Student: The target is a DUF721 domain-containing protein from Gammaproteobacteria, and the site is a patch of helices and adjoining loops. The binder is a nanobody, and numbering runs sequentially along each chain.

Target: MASDRRREGRRAARVVKDLLEERHRPRNALERLVKHAALRESWTEQLRAVLPPAIAPHCSVGDMDGARLTIHVVDSSWATRLRFELPKVEPALRALGDFAAVEEIRIRTAP

Starting nanobody: QVQLVESGGGSVQAGGSLRLSCAASGVTSSILTMGWFRQAPGKQREFVAAINLKDGKTYYADSVKGRFTITRDNAKNTMYLQMDSLKPEDTAVYYCNAGVKVGPGRSESYWGQGTQVTVSS

Structure prediction before any mutation:
Amino acid sequence: MASDRRREGRRAARVVKDLLEERHRPRNALERLVKHAALRESWTEQLRAVLPPAIAPHCSVGDMDGARLTIHVVDSSWATRLRFELPKVEPALRALGDFAAVEEIRIRTAP
Amino acid sequence: QVQLVESGGGSVQAGGSLRLSCAASGVTSSILTMGWFRQAPGKQREFVAAINLKDGKTYYADSVKGRFTITRDNAKNTMYLQMDSLKPEDTAVYYCNAGVKVGPGRSESYWGQGTQVTVSS
């Protein structure tokens, strides 16, 4: 019973890794949902790589829809700090491959 | 398949210089941007420098402005990072990154494997 859960966890992690790789194309709606969730995690890691270290843990990628990036921030205090830093961060964001086509950045509080 | 290969890393004493190279191959669509990131042990990966390949504008982290210069050789599809006045805090693995257009409002990133830069005091 416990080994089945560990094997299922490893299989799920491997499926997520395969879905993140560009050459693996999702074949159904479930794979598309899993790939999108995995992409949000990867986008969040990349976003945090360009943010000041004090701000990074309080921010995550909510969605990327066309040329619009939505950043979720844990509260309004951190959202205000991010807005102040955003002009410096934006060029760094656009230097990341997944963000290179972003034209609009929207900030939302999402505890 | 897009591949990025970094070179030029190594060890140098503080005040010294290094030049990193990133060669892109297998590119079948537009490269929108190329850049450098670095990661020191126990730290988050941080932005270093980037160049927008459409307009040629360059961007630098505050910590490297005036010391580092990013350039591109379009003929060779190669990007360079000239690193002058190196400090021990510049010690990190340096990663090349490229953003490639894959659709309207969409890009995908490609990363090199990294090259080690070590600056001794």

How do they meet?

Tutor: Every structure and outcome here is computed, and none comes from an assay. The binder's framework residues Phe37, Phe47 and Trp111 cover target Val50, Ala92 and Leu96. Of its binding loops, CDR1 and CDR2 touch target Pro91, Ala95 and Ala100, while CDR3 runs past target Gly97, Asp98 and Glu22.

Student: Up, down or flat: binding after changing binder Ser109 to Val?

Tutor: Predicted to go far down. In CDR3, Ser109 rests against target Gly97, and its backbone hydrogen-bonds to target Asp98. With Val, no reliable pose emerges. A branched, nonpolar side chain may suit this polar spot poorly.

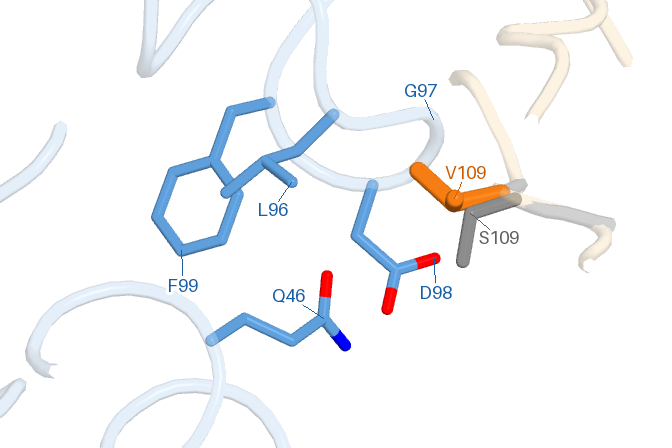
Ser109 to Val, overlaid on the earlier pose near target Gly97 and Asp98, with the old side chain gray, the new one orange and target residues blue. Throughout, dashed lines are the polar contacts of just the one model drawn; the description keeps to bonds found in a majority of the models.

Student: Would you expect Asn97 to Pro with Gly99 to Asp to loosen the binder's hold?

Tutor: Yes, the modelled hold loosens greatly. In CDR3, Asn97 hydrogen-bonds to the backbone of target Gly97, which binder Gly99 grazes. The variant cannot be placed with confidence. Pro cannot donate that bond and Asp adds bulk and charge, so either could be responsible.

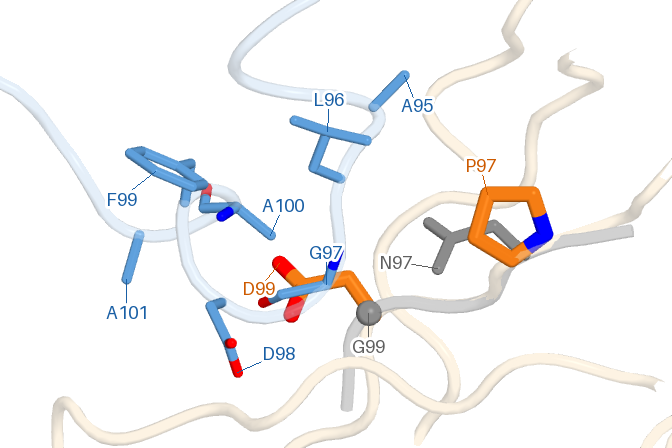
Asn97 to Pro and Gly99 to Asp, overlaid on the earlier pose near target Gly97 and Ala100.

Student: What are Glu108 to Gln and Tyr110 to Arg likely to do to binding?

Tutor: Likely enhance it, by prediction, and this becomes the running best. Binder Glu108 sits beside the similarly negative target Glu22, whereas neutral Gln hydrogen-bonds to it. Binder Ser109 also trades packing against target Gly97 for more bonds to target Asp98. The old Tyr110 only skims the target and Arg makes no lasting contact, so relief of repulsion is plausible, though not isolated.

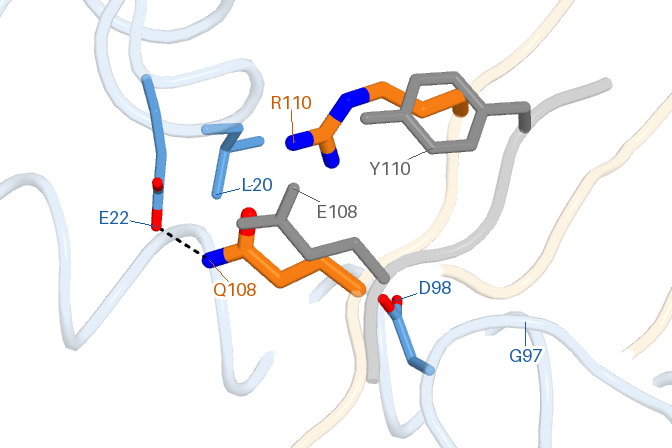
Glu108 to Gln and Tyr110 to Arg, with target Leu20 and Glu22.

Student: If Gln108 to Arg and Ser109 to Thr were made, would binding suffer?

Tutor: Yes, predicted binding suffers. Thr keeps Ser's bonds to target Asp98, but Arg loses the contact with target Glu22, and binder Asn97 loses its bond to target Gly97. Those losses may explain the decline.

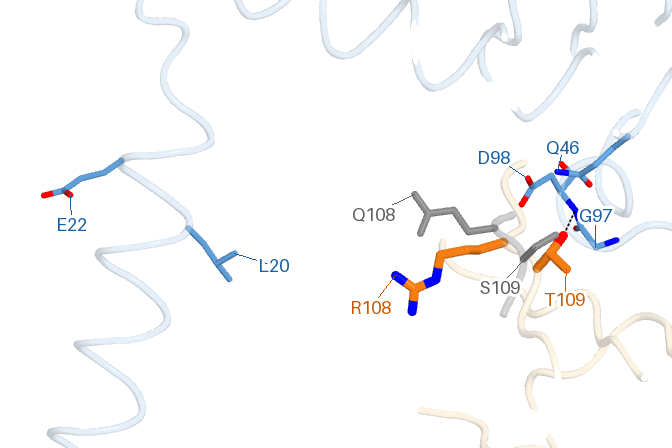
Gln108 to Arg and Ser109 to Thr, with target Glu22, Gln46 and Asp98.

Student: Up, down or flat after Leu32 to Phe with Gln108 to Arg?

Tutor: Down, as computed. Arg replaces Gln's hydrogen bond and packing at target Glu22 with a salt bridge. In CDR1, Leu32 leans on target Ala100, while Phe finds no stable contact. An attractive charge pair evidently does not guarantee a gain.

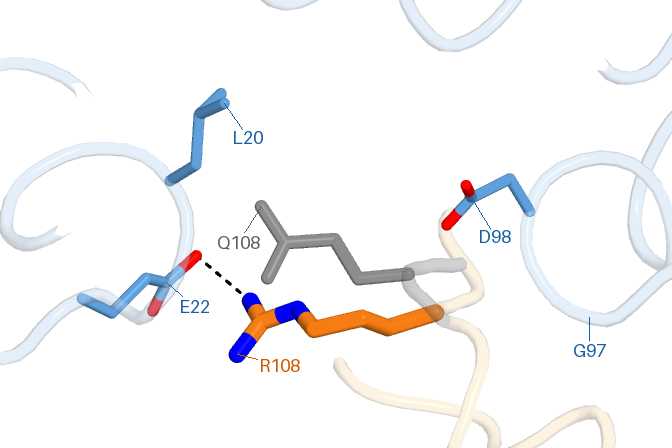
Gln108 to Arg, with target Leu20 and Glu22.

Student: Would Thr33 to Gly with Tyr59 to Phe loosen the hold?

Tutor: Yes, it is predicted to loosen. Thr33, in CDR1, packs against target Ala95 and bonds to its backbone, while Gly hardly reaches it. In CDR2, Phe keeps Tyr's contacts with target Pro91 and Ala95 and adds Ala92, so losing Thr seems the likelier cause.

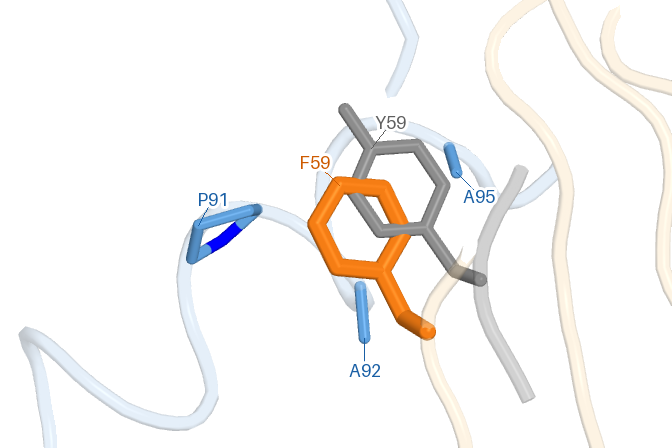
Tyr59 to Phe, with target Pro91, Ala92 and Ala95.

Student: What are Gly99 to His and Ser109 to Thr likely to do?

Tutor: Likely diminish predicted binding severely, leaving no dependable pose. Thr can preserve Ser's bonds to target Asp98, as seen earlier, so suspicion falls on His. Binder Gly99 lies close to target Gly97, perhaps with no room for a ring.

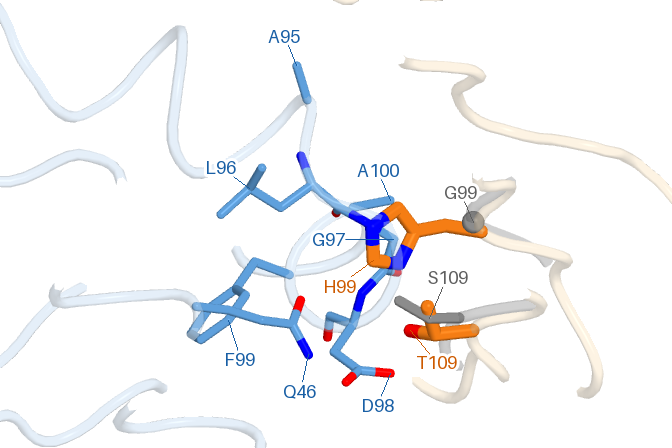
Gly99 to His and Ser109 to Thr, overlaid on the earlier pose near target Gly97 and Asp98.

Student: If Thr33 to Met and Ser109 to His were made, would binding suffer?

Tutor: Yes, badly in the prediction, and the pose becomes uncertain. Both changes replace small hydroxyl side chains, bonded to target Ala95 and Asp98 respectively, with larger ones. Either might crowd the target's backbone.

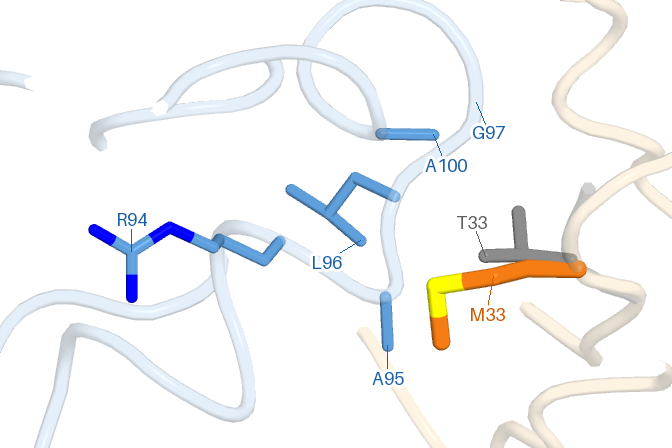
Thr33 to Met, overlaid on the earlier pose near target Ala95 and Ala100.

Student: Up, down or flat after Leu32 to Phe with Ser109 to Thr?

Tutor: Far up in predicted binding, so both join the running best. The pose shifts. Phe, like Leu, rests on target Ala100. Thr still bonds to target Asp98, and now also to target Gln46 and the backbone of Gly97. Binder Phe37 gains packing against target Ala49 and Val50, and binder Gln44 against target Arg48, while some contacts with target Ala95 and Leu96 go.

Each change fares worse when paired with Arg108, so either Arg masks a benefit or the two need each other.

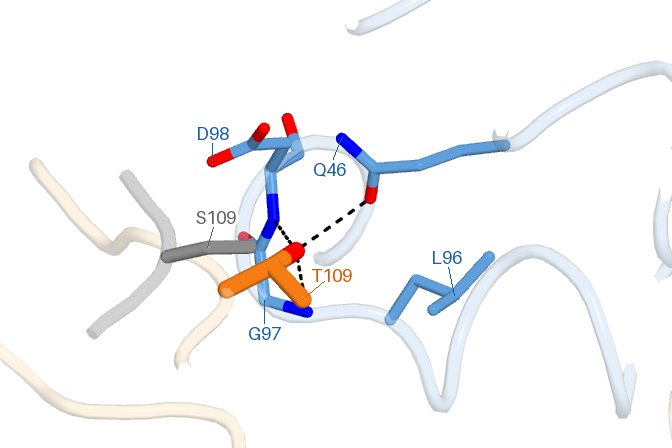
Ser109 to Thr, with target Gln46, Gly97 and Asp98.

Student: Would you expect Thr33 to Ile to loosen the hold?

Tutor: Yes, the computed hold loosens sharply. Binder Thr33 sits against target Ala95, and Ile yields no convincing pose. Given the Gly and Met variants too, this spot seems to prefer Thr's size and polarity, though only Ile is tested alone.

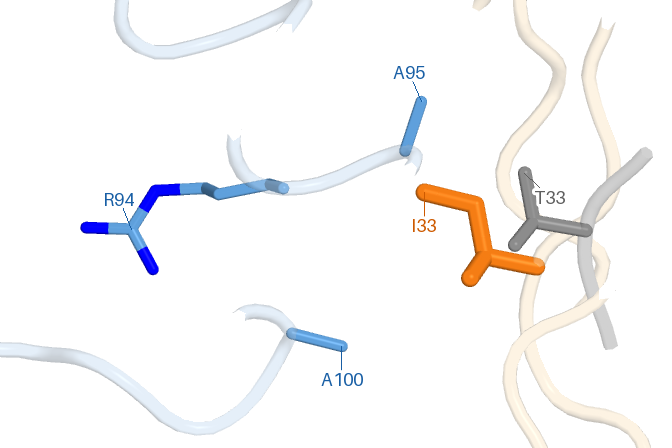
Thr33 to Ile, with target Arg94, Ala95 and Ala100.

Student: What are Tyr59 to Leu and Thr109 to Pro likely to do?

Tutor: Likely diminish binding greatly, the prediction says, with no settled pose. Binder Tyr59 touches only target Pro91, but binder Thr109 bonds to target Gln46, Gly97 and Asp98. Pro has neither a hydroxyl nor a backbone NH, so it could undo that network.

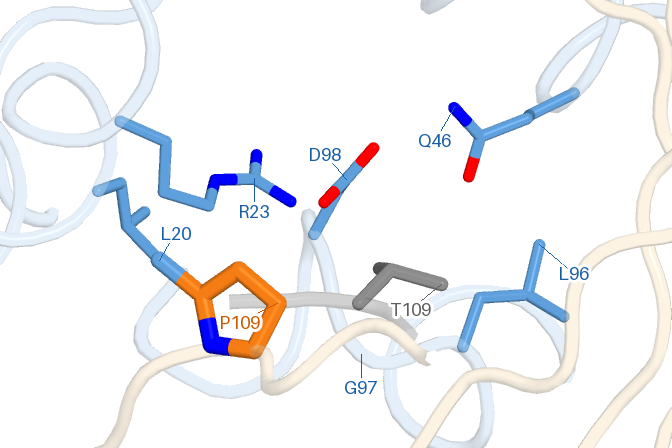
Thr109 to Pro, with target Gln46, Gly97 and Asp98.

Student: If Gln108 to Glu and Thr109 to Ser were made, would binding suffer?

Tutor: Yes, it is expected to suffer heavily, and the binder has no clear placement. Both are returns to starting residues. Glu puts a negative charge where Gln bonds to target Glu22, and Ser lacks the methyl that may help Thr fit against target Gln46. This variant cannot separate their effects.

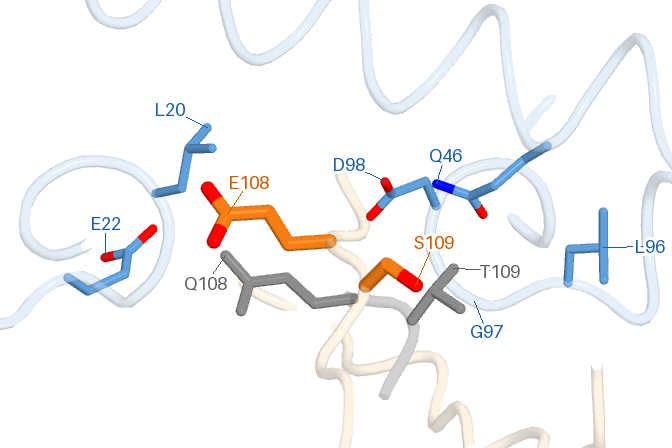
Gln108 to Glu and Thr109 to Ser, with target Glu22, Gln46 and Asp98.

Student: Up, down or flat after Gly105 to Met with Arg106 to His?

Tutor: About flat, as modelled, so neither is kept. In CDR3, Gly105 brushes target Ala101, while Met makes no persistent contact. His replaces Arg's salt bridge to target Glu22 with a hydrogen bond, suggesting the charge pair is dispensable.

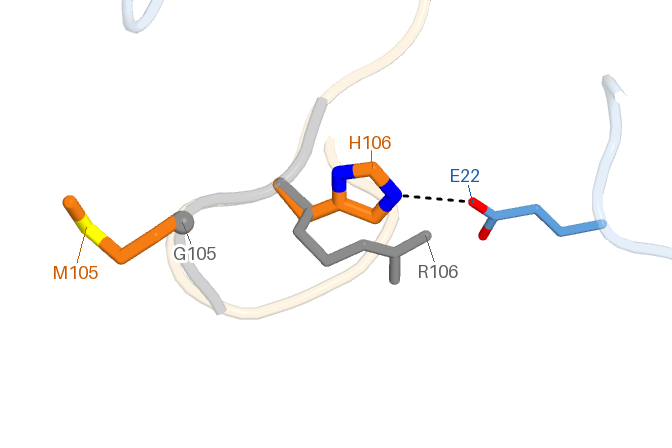
Gly105 to Met and Arg106 to His, with target Glu22.

Student: Would Tyr59 to Leu alone loosen the hold?

Tutor: No, it tightens the predicted hold and joins the running best. Where Tyr contacts target Pro91, Leu reaches both Pro91 and Ala92, perhaps fitting that small nonpolar patch better. This also points to binder Pro109 as the trouble in the earlier pairing.

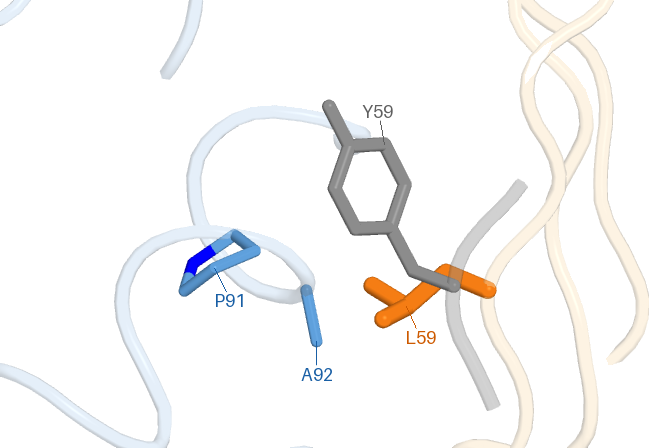
Tyr59 to Leu, with target Pro91 and Ala92.

Student: What are Leu59 to Tyr and Thr109 to Ile likely to do?

Tutor: Likely diminish computed binding steeply, with no trustworthy pose. Tyr merely restores the previous running best, which implicates Ile. It is branched like Thr, but has no hydroxyl to offer target Gln46 or the nearby backbone.

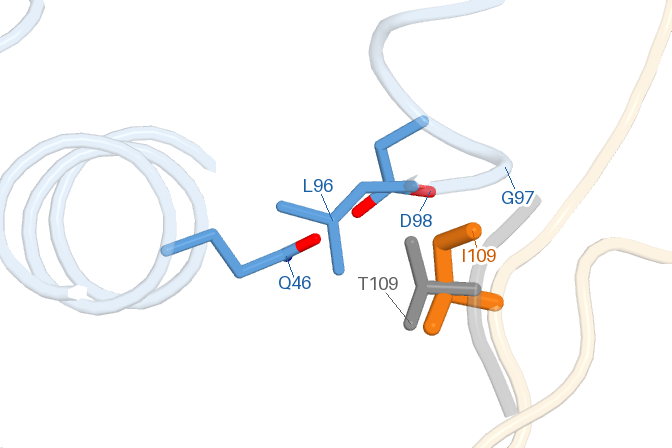
Thr109 to Ile, overlaid on the earlier pose near target Gln46, Gly97 and Asp98.

Student: If Asn97 to Gln and Gln108 to Leu were made, would binding suffer?

Tutor: No, it is predicted to hold roughly steady, and the running best stands. Binder Asn97 now only grazes target Leu96, whereas Gln packs there and bonds to the backbone of target Ala95 and Gly97. Leu stays against target Glu22 without the hydrogen bond. Binder Arg110 gains a bond to the backbone of target Glu21, and binder Phe37 loses target Val50. Gains and losses may cancel.

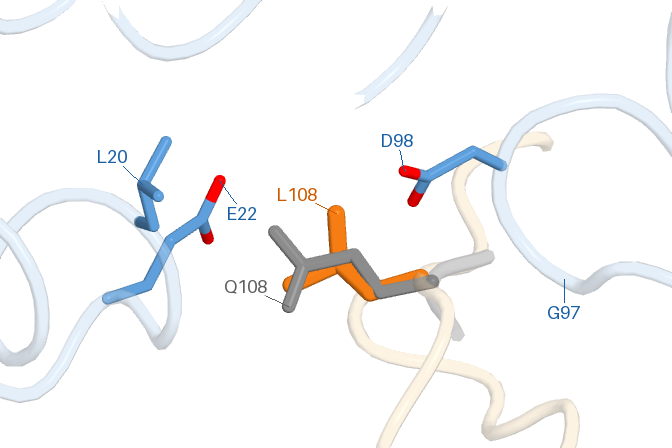
Gln108 to Leu, with target Leu20 and Glu22.

Student: Up, down or flat after Gln108 to Glu alone?

Tutor: Essentially flat in the prediction, and it is not kept. Glu gives up Gln's contacts with target Glu22 and lightly touches target Gly97 and Asp98, perhaps escaping repulsion. That hydrogen bond seems optional in this pose, which suggests Thr109 to Ser matters more in the earlier double reversal, although binder position 59 differs there.

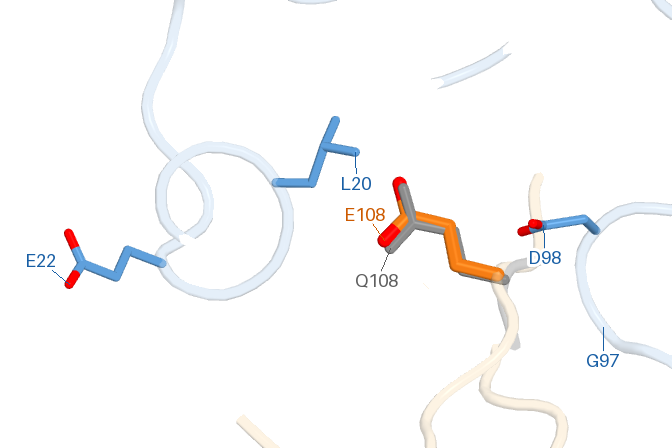
Gln108 to Glu, with target Glu22, Gly97 and Asp98.

Student: Would you expect Gln108 to Asp with Thr109 to His to loosen the hold?

Tutor: Yes, the modelled hold is far looser, and no pose is reliable. Asp brings negative charge near target Glu22, but Glu is tolerated there. More probably, bulky His disrupts the bonds Thr makes to target Gln46, Gly97 and Asp98.

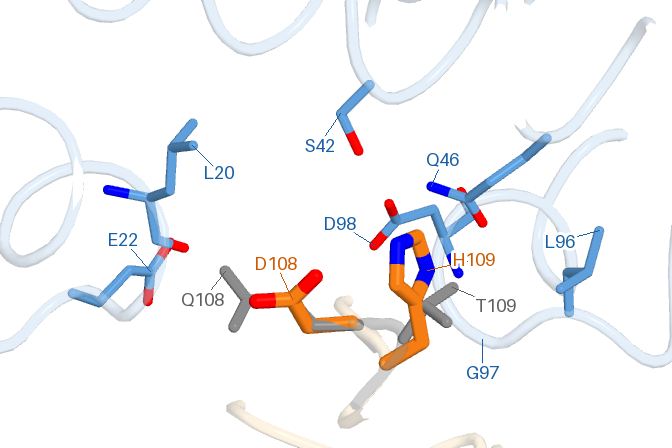
Gln108 to Asp and Thr109 to His, overlaid on the earlier pose near target Glu22, Gln46 and Asp98.

Student: What are Gly99 to Ala and Ser107 to Tyr likely to do?

Tutor: Likely nothing much to predicted binding, so neither is carried forward. Ala, like Gly, makes only glancing contact. In CDR3, Tyr exchanges Ser's bond to the backbone of target Gly97 for packing against target Gly97, Ala100 and Ala101, apparently an even trade.

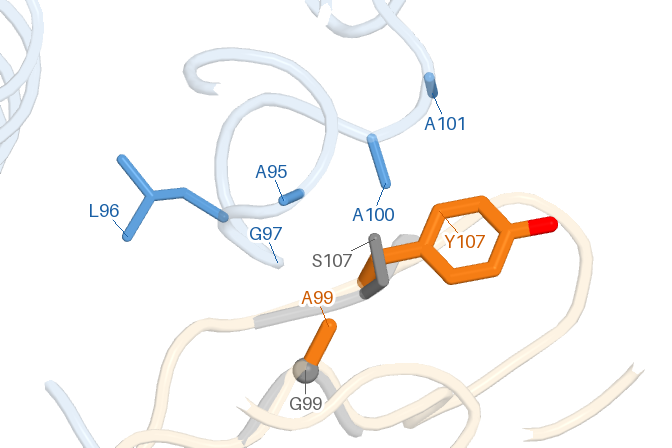
Gly99 to Ala and Ser107 to Tyr, with target Gly97, Ala100 and Ala101.

Student: Which design is best overall?

Tutor: The one combining Leu32 to Phe, Tyr59 to Leu, Glu108 to Gln, Ser109 to Thr and Tyr110 to Arg. It is predicted to bind far better than the start, with a confidently modelled interface.

Final nanobody: QVQLVESGGGSVQAGGSLRLSCAASGVTSSIFTMGWFRQAPGKQREFVAAINLKDGKTLYADSVKGRFTITRDNAKNTMYLQMDSLKPEDTAVYYCNAGVKVGPGRSQTRWGQGTQVTVSS

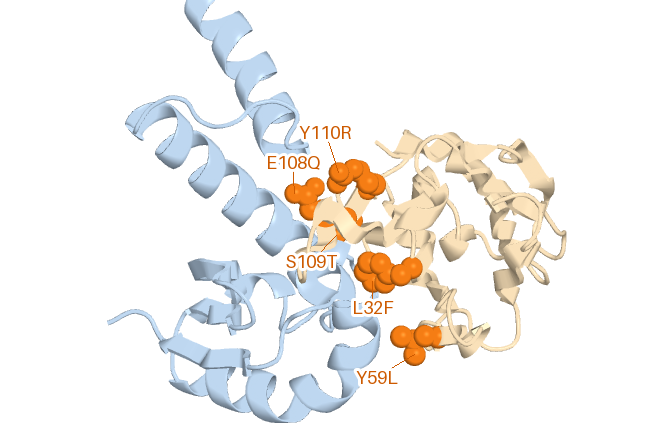
The final complex, with the target pale blue, the binder pale orange and side chains that differ from the start as orange spheres.

Student: So what does this target want from a binder?

Tutor: The predictions favor nonpolar packing beside a closely fitted set of hydrogen bonds. Binder Phe37, Phe47 and Trp111, never varied, cover the patch around target Val50 and Leu96. Binder Leu59 suits target Pro91 and Ala92, and binder Thr33 suits target Ala95. Binder Thr109 links target Gln46 to the backbone of Gly97 and Asp98, and is favored together with binder Phe32, which lies on target Ala100.

Binder positions 105 to 108 look more forgiving, with neutral Gln108 a reasonable partner for target Glu22, though both variants carrying Arg108 fare worse. The predictions argue most strongly against Ile at binder position 33 and against nonpolar, bulky or proline residues at 109. On the evidence of paired changes only, they also discourage Gly or Met at 33, Pro at 97, and Asp or His at 99, where Gly or Ala fits.